# Reading the interface of a phosphoglycerate mutase minibinder

The starting design is a 94-residue minibinder that lays its third helix against phosphoglycerate mutase from Pseudomonas.

Target: MPTRLSFICHARTEAQRLGYFAADEPAEPAGLLKAAQMAPALKKPVRILCAPEIRTLQTAQALGSEIEIVPALGDYDAGDWQGQRLSDLQARIPQVLLDWTSNPFAAPHNGESVQDLCLRVSTWLDGFREEGHFVVVTHPFIIRAAVLHVLGASLHAFNLIDVEPLSRVDLRFNQCWRLRL

Starting binder: MKKTKKEKKEEAEELRRIFKGLAKEAIEKARKKGKFDLSDEEVEDIYELIESFVKSAENNESFEEVVERFKKAFDFFFRQIMVYAKYLKRKKKK

Structure prediction before any mutation:
Amino acid sequence: MPTRLSFICHARTEAQRLGYFAADEPAEPAGLLKAAQMAPALKKPVRILCAPEIRTLQTAQALGSEIEIVPALGDYDAGDWQGQRLSDLQARIPQVLLDWTSNPFAAPHNGESVQDLCLRVSTWLDGFREEGHFVVVTHPFIIRAAVLHVLGASLHAFNLIDVEPLSRVDLRFNQCWRLRL
Amino acid sequence: MKKTKKEKKEEAEELRRIFKGLAKEAIEKARKKGKFDLSDEEVEDIYELIESFVKSAENNESFEEVVERFKKAFDFFFRQIMVYAKYLKRKKKK
């Protein structure tokens, strides 16, 4: 039986709505209600692999009860930019922000580069050995990294993938990973 | 064994009464402690949860099974509303 991973982005946060780099914020209750409304469409029993952040745990708990925490699925480490507003960074350090968006090896915030993130995610994905269907509750940047890896896409395509709250991306493994639309 | 359309409608209304009663009690308790008054949006989220549960009742579920599912889900959802409200109050200092 092939492996199937249904990646689900966490429910919307204030940071996403207001344009902040993520920090420790919880998910918005309205988004968690929407997540709970998705749960009936999931294959039962719902086996959930969940990133360690509160926003992903809340979302996972709205989807089901069989939850395993996976640190490797944790959010992009934005370092010193955590909790900062994108517009403020644009005003204060526009050239540094531009370098970060155009250079996947840059880590001006002393956290992860996009390359570092993609390596972490691809290593986890290629090491996953369990068969069956899992729901993976994680973050937009993690889902971007998983899609890039499956497609063999350039790191420069990272910012071309927009991941909405509660969106679902299906990956299936049979000899190799495939993106299922 | 099969419920009529009239019986389903009557059961749904009874579930709404029970669930609204539980929610009203929790909202009043939060207000009486004097620390926490829910916004209109947060109250509306609670009522949307109620409707979601009433609509999700399966034909093979007993009335008691639906009520117990709601109680567990309501406890979780109400806690998430409280977590978010406290987060917003903490962030208002900025």
């Amino acid at each position: 039986m092939p492996t199937r991973l249904s990646f689900i982005c966490h429910a919307r946060t204030e940071a996403q709505r207001l344009g902040y780099f993520a920090a420790d914020e919880p998910a918005e209750p309205a988004g968690l209600l929407k997540a709970a409304q998705m749960a009936p469409a999931l294959k039962k029993p719902v086996r959930i692999l969940c990133a360690p952040e509160i926003r992903t745990l809340q979302t996972a708990q709205a989807l089901g009860s069989e939850i395993e925490i996976v640190p490797a699925l944790g959010d992009y480490d934005a370092g010193d930019w955590q909790g900062q507003r994108l517009s403020d960074l644009q005003a204060r350090i526009p050239q540094v922000l531009l370098d970060w968006t155009s250079n996947p090896f840059a880590a001006p915030h002393n956290g992860e580069s996009v390359q570092d993130l993609c390596l972490r995610v691809s290593t986890w994905l290629d090491g996953f050995r369990e068969e069956g269907h899992f729901v993976v509750v994680t973050h937009p940047f993690i889902i971007r990294a998983a899609v890039l890896h499956v497609l063999g896409a350039s790191l420069h395509a990272f910012n071309l993938i927009d991941v909405e709250p509660l969106s679902r991306v299906d990956l299936r493994f049979n000899q190799c990973w495939r993106l299922r639309l | 064994m099969k419920k009529t359309k009239k019986e389903k409608k009557e059961e749904a209304e009874e579930l709404r009464r029970i669930f609204k009663g539980l929610a009203k009690e929790a909202i009043e308790k939060a207000r009486k402690k004097g620390k926490f008054d829910l916004s209109d949006e947060e109250v509306e989220d609670i009522y949307e949860l109620i409707e979601s549960f009433v609509k999700s009742a399966e034909n093979n579920e007993s009335f008691e099974e639906v009520v117990e599912r709601f109680k567990k889900a309501f406890d979780f959802f109400f806690r998430q509303i409280m977590v978010y409200a406290k987060y917003l109050k903490r962030k208002k200092k900025k």

On helix 3, the binder's F76 meets target Q61 and A62, F77 covers P29 and L33, and I81 adds to the contact with P29. Binder Q80 rests against target L32 and hydrogen-bonds to Q58. Farther along, binder V83, Y84 and Y87 line the target loop from E25 to E28, with Y87 also hydrogen-bonding to target E14. From helix 2, binder L49 reaches target L33.

All structures and binding changes here are computer predictions, not measurements. Substitutions always refer to the binder, and each mutant is built on and compared with the running best, initially the starting design.

## E48S/Y84W

Q: What happens with serine at 48 on helix 2 and tryptophan at 84 on helix 3?

A: The modelled interface is essentially unchanged. E48 only grazes target L33, and serine makes no lasting contact. W84 covers target P26, A27, E28 and P29 just as tyrosine does. The starting design stays.

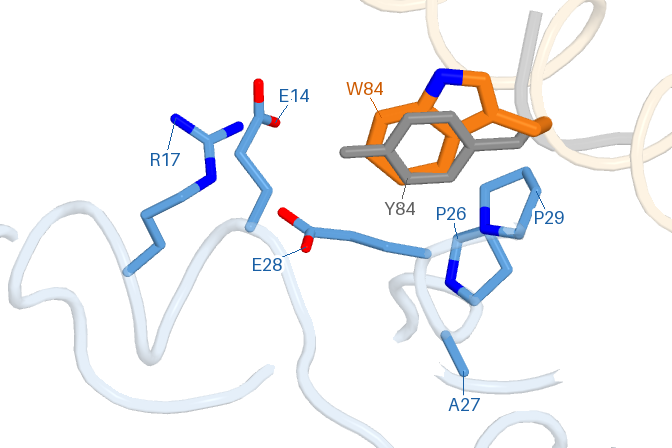
Y84W beside target E14, R17 and P26 to P29, with the old side chain gray, the new one orange and target residues blue. Here and below, any dashes link polar atoms that lie close in one sampled model; the description keeps to bonds found in a majority of the models.

## L88E

Q: How does a negative charge fare at 88 on helix 3?

A: The modelled interface holds level. L88 just brushes target E14, and glutamate puts a like charge nearby. Any repulsion seems inexpensive, perhaps because the flexible side chain can turn toward solvent.

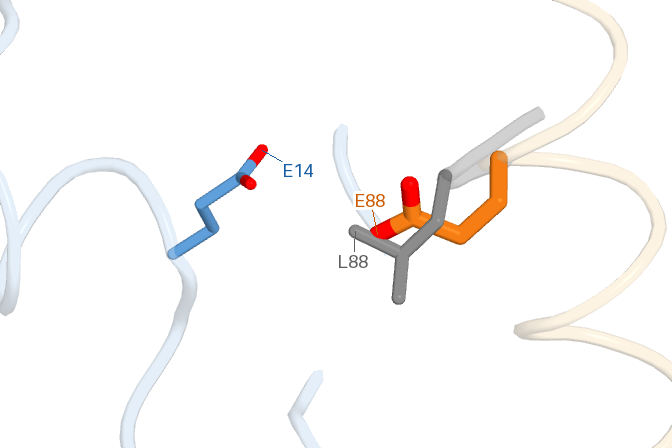
L88E with target E14.

## L88V

Q: What about the smaller valine there?

A: Again the modelled interface hardly shifts. Valine has no persistent contact with the target, suggesting that leucine's faint touch on target E14 contributes little.

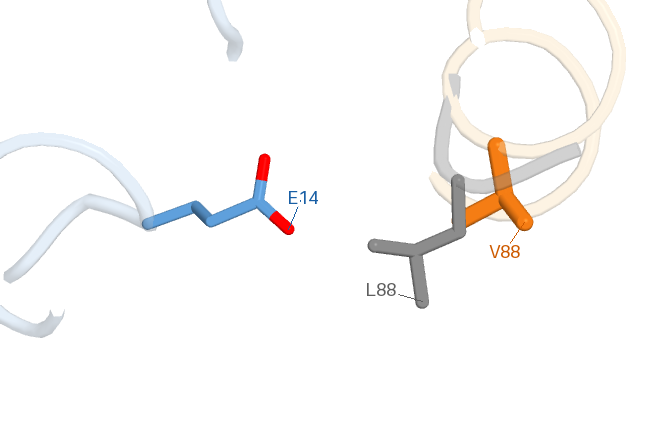
L88V with target E14.

## Q80K

Q: What follows when lysine replaces glutamine at 80 on helix 3?

A: The modelled interface deteriorates sharply. Q80 lies against target L32 and hydrogen-bonds to Q58, whereas the mutant cannot be placed reliably on the target. A neutral amide both donates and accepts hydrogen bonds; lysine is longer, charged and only donates, which probably suits this spot poorly.

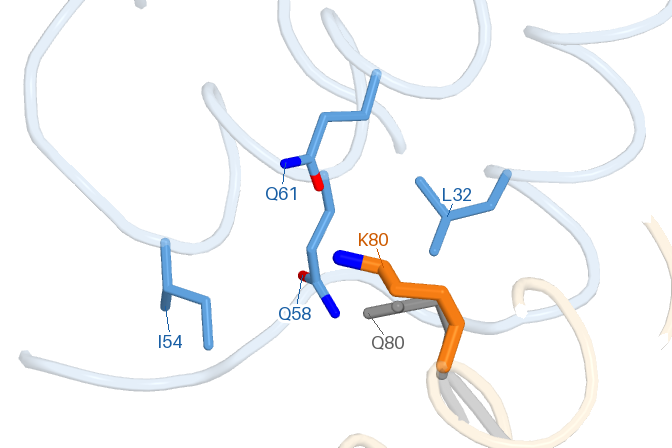
Q80K, with the mutant laid onto the earlier design's pose, among target L32, I54, Q58 and Q61.

## L88F

Q: What does an aromatic ring do at 88?

A: The modelled interface deteriorates. Phenylalanine presses against target E14, which leucine only skims. Binder Y87 loses its hydrogen bond to E14 and picks up contact with target D24. Since glutamate and valine are tolerated, the ring's bulk may be crowding this corner.

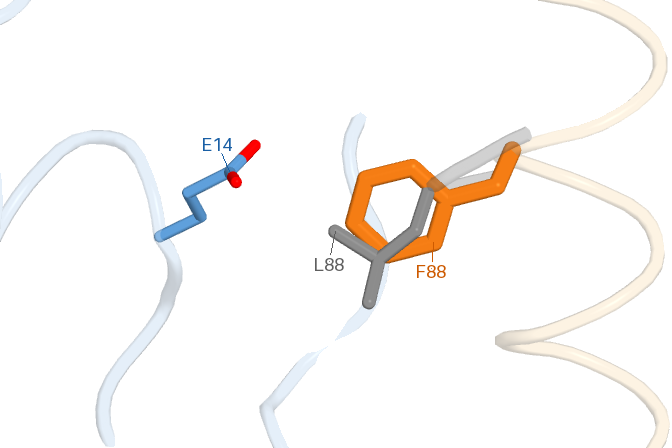
L88F with target E14.

## F77G

Q: How does glycine compare with phenylalanine at 77 on helix 3?

A: It brings a severe deterioration of the modelled interface. F77 covers target P29 and L33, and without it no dependable binding position emerges. Glycine removes the nonpolar surface and tends to loosen helices, and either could contribute.

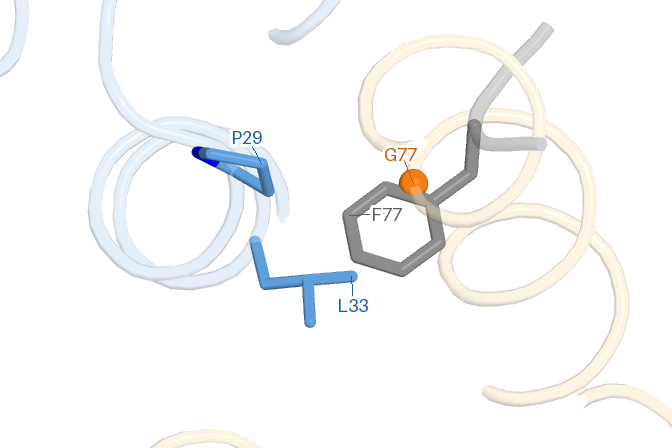
F77G with target P29 and L33.

## K55G/Y87W

Q: What comes of glycine at 55 on helix 2 together with tryptophan at 87 on helix 3?

A: The modelled interface stays about the same. Neither residue at 55 engages the target consistently. W87 keeps the contacts with target E25 and P26 and leans against E14 instead of hydrogen-bonding to it, so that bond appears replaceable.

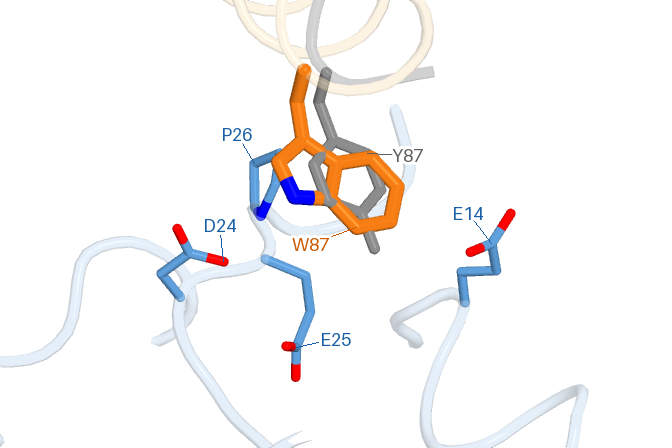
Y87W with target E14, D24, E25 and P26.

## Y84W

Q: What does tryptophan at 84 do alone?

A: It leaves the modelled interface much as it is. Both rings span target P26 to P29, so the larger one apparently finds nothing more to gain.

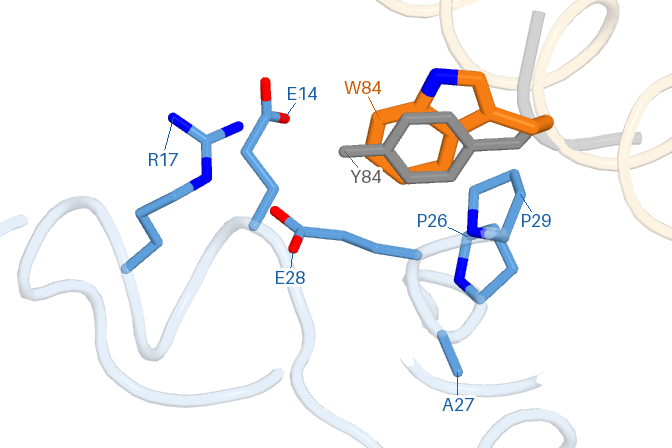
Y84W with target E14, R17 and P26 to P29.

## R90K

Q: Does the choice of positive residue matter at 90 on helix 3?

A: There is no appreciable change in the modelled interface. Arginine makes only glancing contact with target D24, and lysine makes none that lasts. The starting design remains the running best.

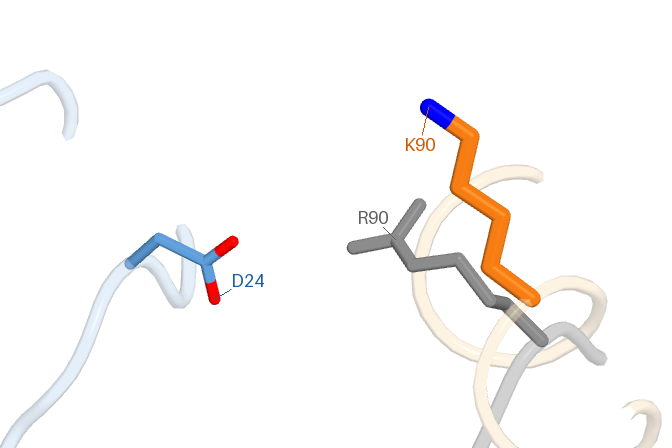
R90K with target D24.

## R69Q/F77Y

Q: What happens with glutamine at 69 and tyrosine at 77, both on helix 3?

A: The modelled interface improves, and this mutant becomes the running best. Position 69 has no stable target contact before or after. Y77 retains the contacts with target P29 and L33, while binder D45 now reaches L33 and binder F76 reaches target L32. Tyrosine keeps the ring and adds a hydroxyl, but this pair alone cannot show which substitution is responsible.

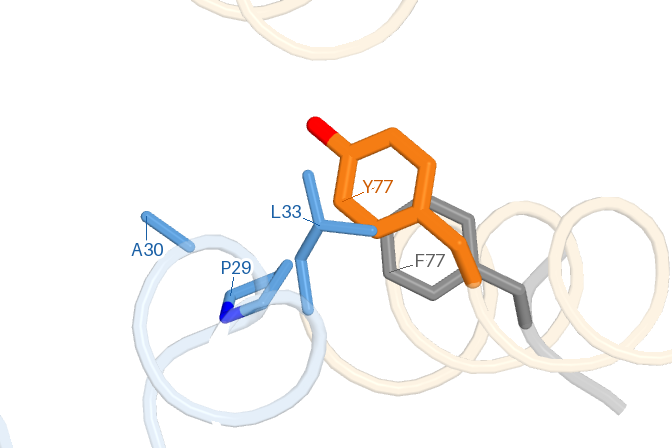
F77Y with target P29, A30 and L33.

## Y84A/R90K

Q: How does alanine at 84 fare alongside lysine at 90?

A: The modelled interface deteriorates. Where Y84 spans target P26 to P29, alanine reaches only P29. Binder V83 gains contact with P26, but binder Y87 loses its hydrogen bond to target E14. In this background R90 forms a salt bridge with target D24, which lysine preserves. The missing ring is thus the likelier cause, though Y84A is not tested alone.

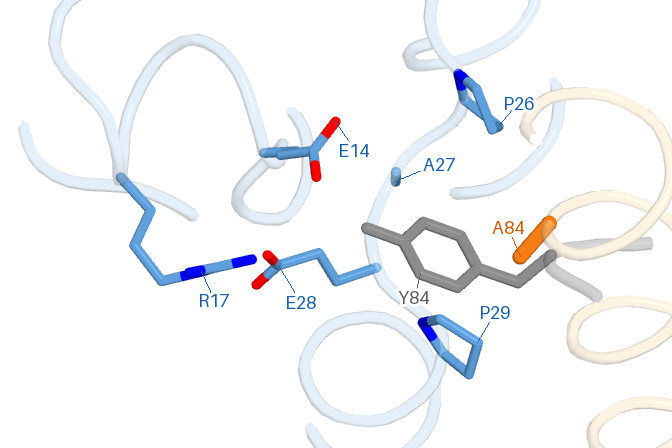
Y84A with target E14, R17 and P26 to P29.

## L49N/S52F

Q: What do asparagine at 49 and phenylalanine at 52 do on helix 2?

A: Together they make the modelled interface deteriorate, and the running best stays R69Q/F77Y. N49 still meets target L33, but sets a polar amide where leucine offers a hydrocarbon surface. F52 lies against target Q37, which serine scarcely reaches, and binder D45 loses contact with L33.

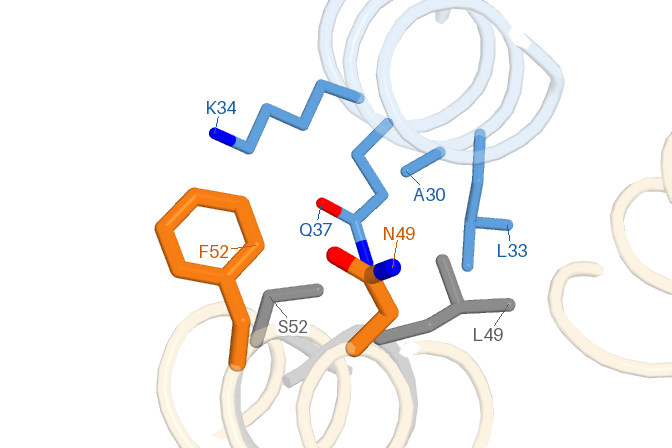
L49N/S52F, with the old binder laid onto the new pose, beside target A30, L33, K34 and Q37.

## S52F

Q: And phenylalanine at 52 by itself?

A: The modelled interface improves, so S52F joins the running best. The ring turns a marginal touch on target Q37 into real contact, plausibly by covering the glutamine's side chain. This also points to L49N as the liability in the previous mutant, presumably because target L33 prefers a nonpolar partner.

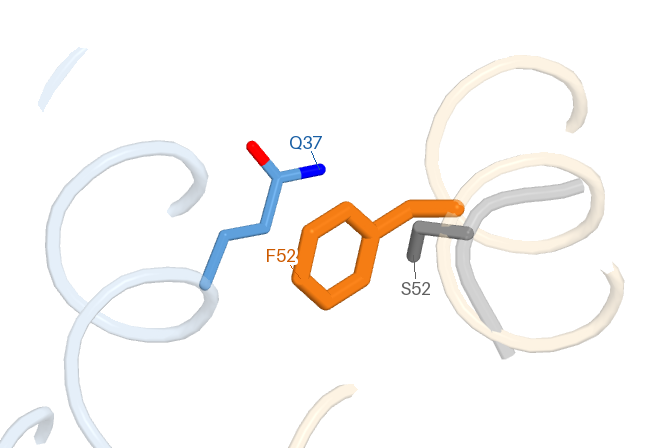
S52F with target Q37.

## Y77F

Q: What if 77 returns to phenylalanine, with Q69 and F52 in place?

A: The modelled interface deteriorates, and Y77 is retained. Both rings cover target P29 and L33, but binder F76 now loses target L32, while binder E48 gains L33. This isolates a benefit from tyrosine. Its hydroxyl has no identified hydrogen-bond partner on the target, so the contacts do not fully explain the preference.

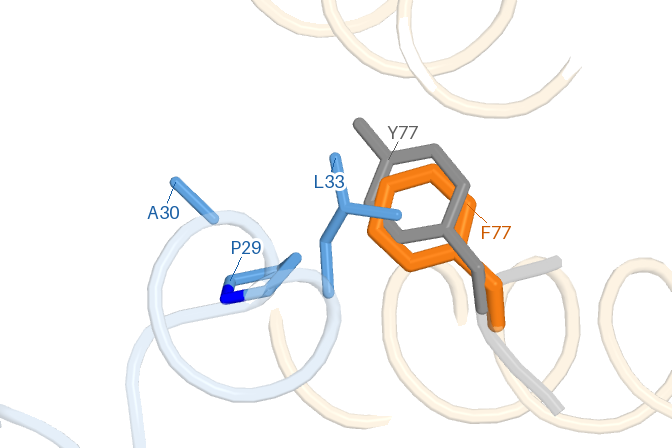
Y77F with target P29, A30 and L33.

## F52N

Q: How does asparagine at 52 compare with the ring?

A: With asparagine the modelled interface deteriorates, so F52 stays. N52 hydrogen-bonds to target Q37, but the ring's contact is gone, and binder D45 loses target L33. Taken with serine, this suggests that broad coverage is worth more here than a hydrogen bond that must compete with water.

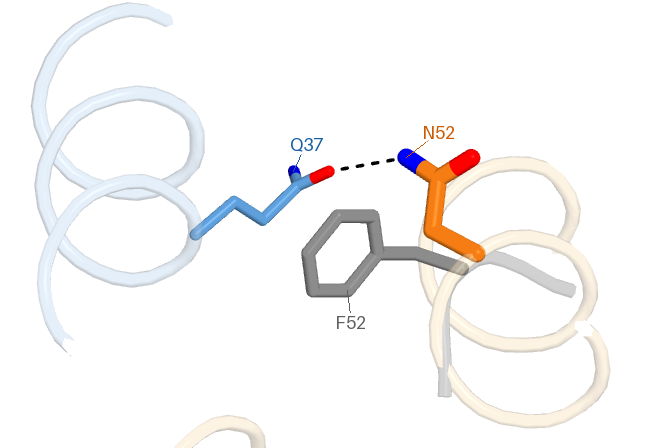
F52N with target Q37.

## The final design and what the target wants

The best design overall carries S52F/R69Q/F77Y. Its modelled interface is confidently placed and greatly improved over the start.

Final binder: MKKTKKEKKEEAEELRRIFKGLAKEAIEKARKKGKFDLSDEEVEDIYELIEFFVKSAENNESFEEVVEQFKKAFDFYFRQIMVYAKYLKRKKKK

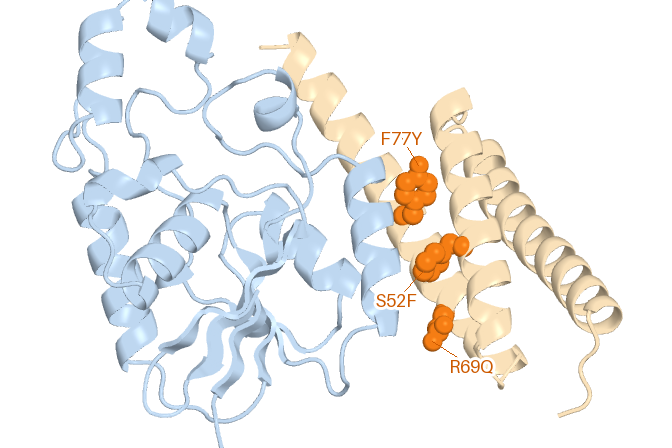
The whole final complex, with the target pale blue, the binder pale orange and side chains that differ from the start as orange spheres.

The predictions favor aromatic coverage from the binder: tyrosine at 77 over target P29 and L33, phenylalanine at 52 against target Q37, and tyrosine or tryptophan at 84 along target P26 to P29. They also favor nonpolar L49 beside target L33 and neutral Q80 bonded to target Q58.

Binder D45, F76, I81 and K91, the last forming a salt bridge with target E14, also contact the target in the final model but are never varied. Position 87 appears to accept tyrosine or tryptophan, 90 takes arginine or lysine, and the contribution of Q69 is unresolved.

Above all, the predictions argue against glycine at 77 and lysine at 80. They also disfavor asparagine at 49 or 52, phenylalanine at 88 and, probably, alanine at 84.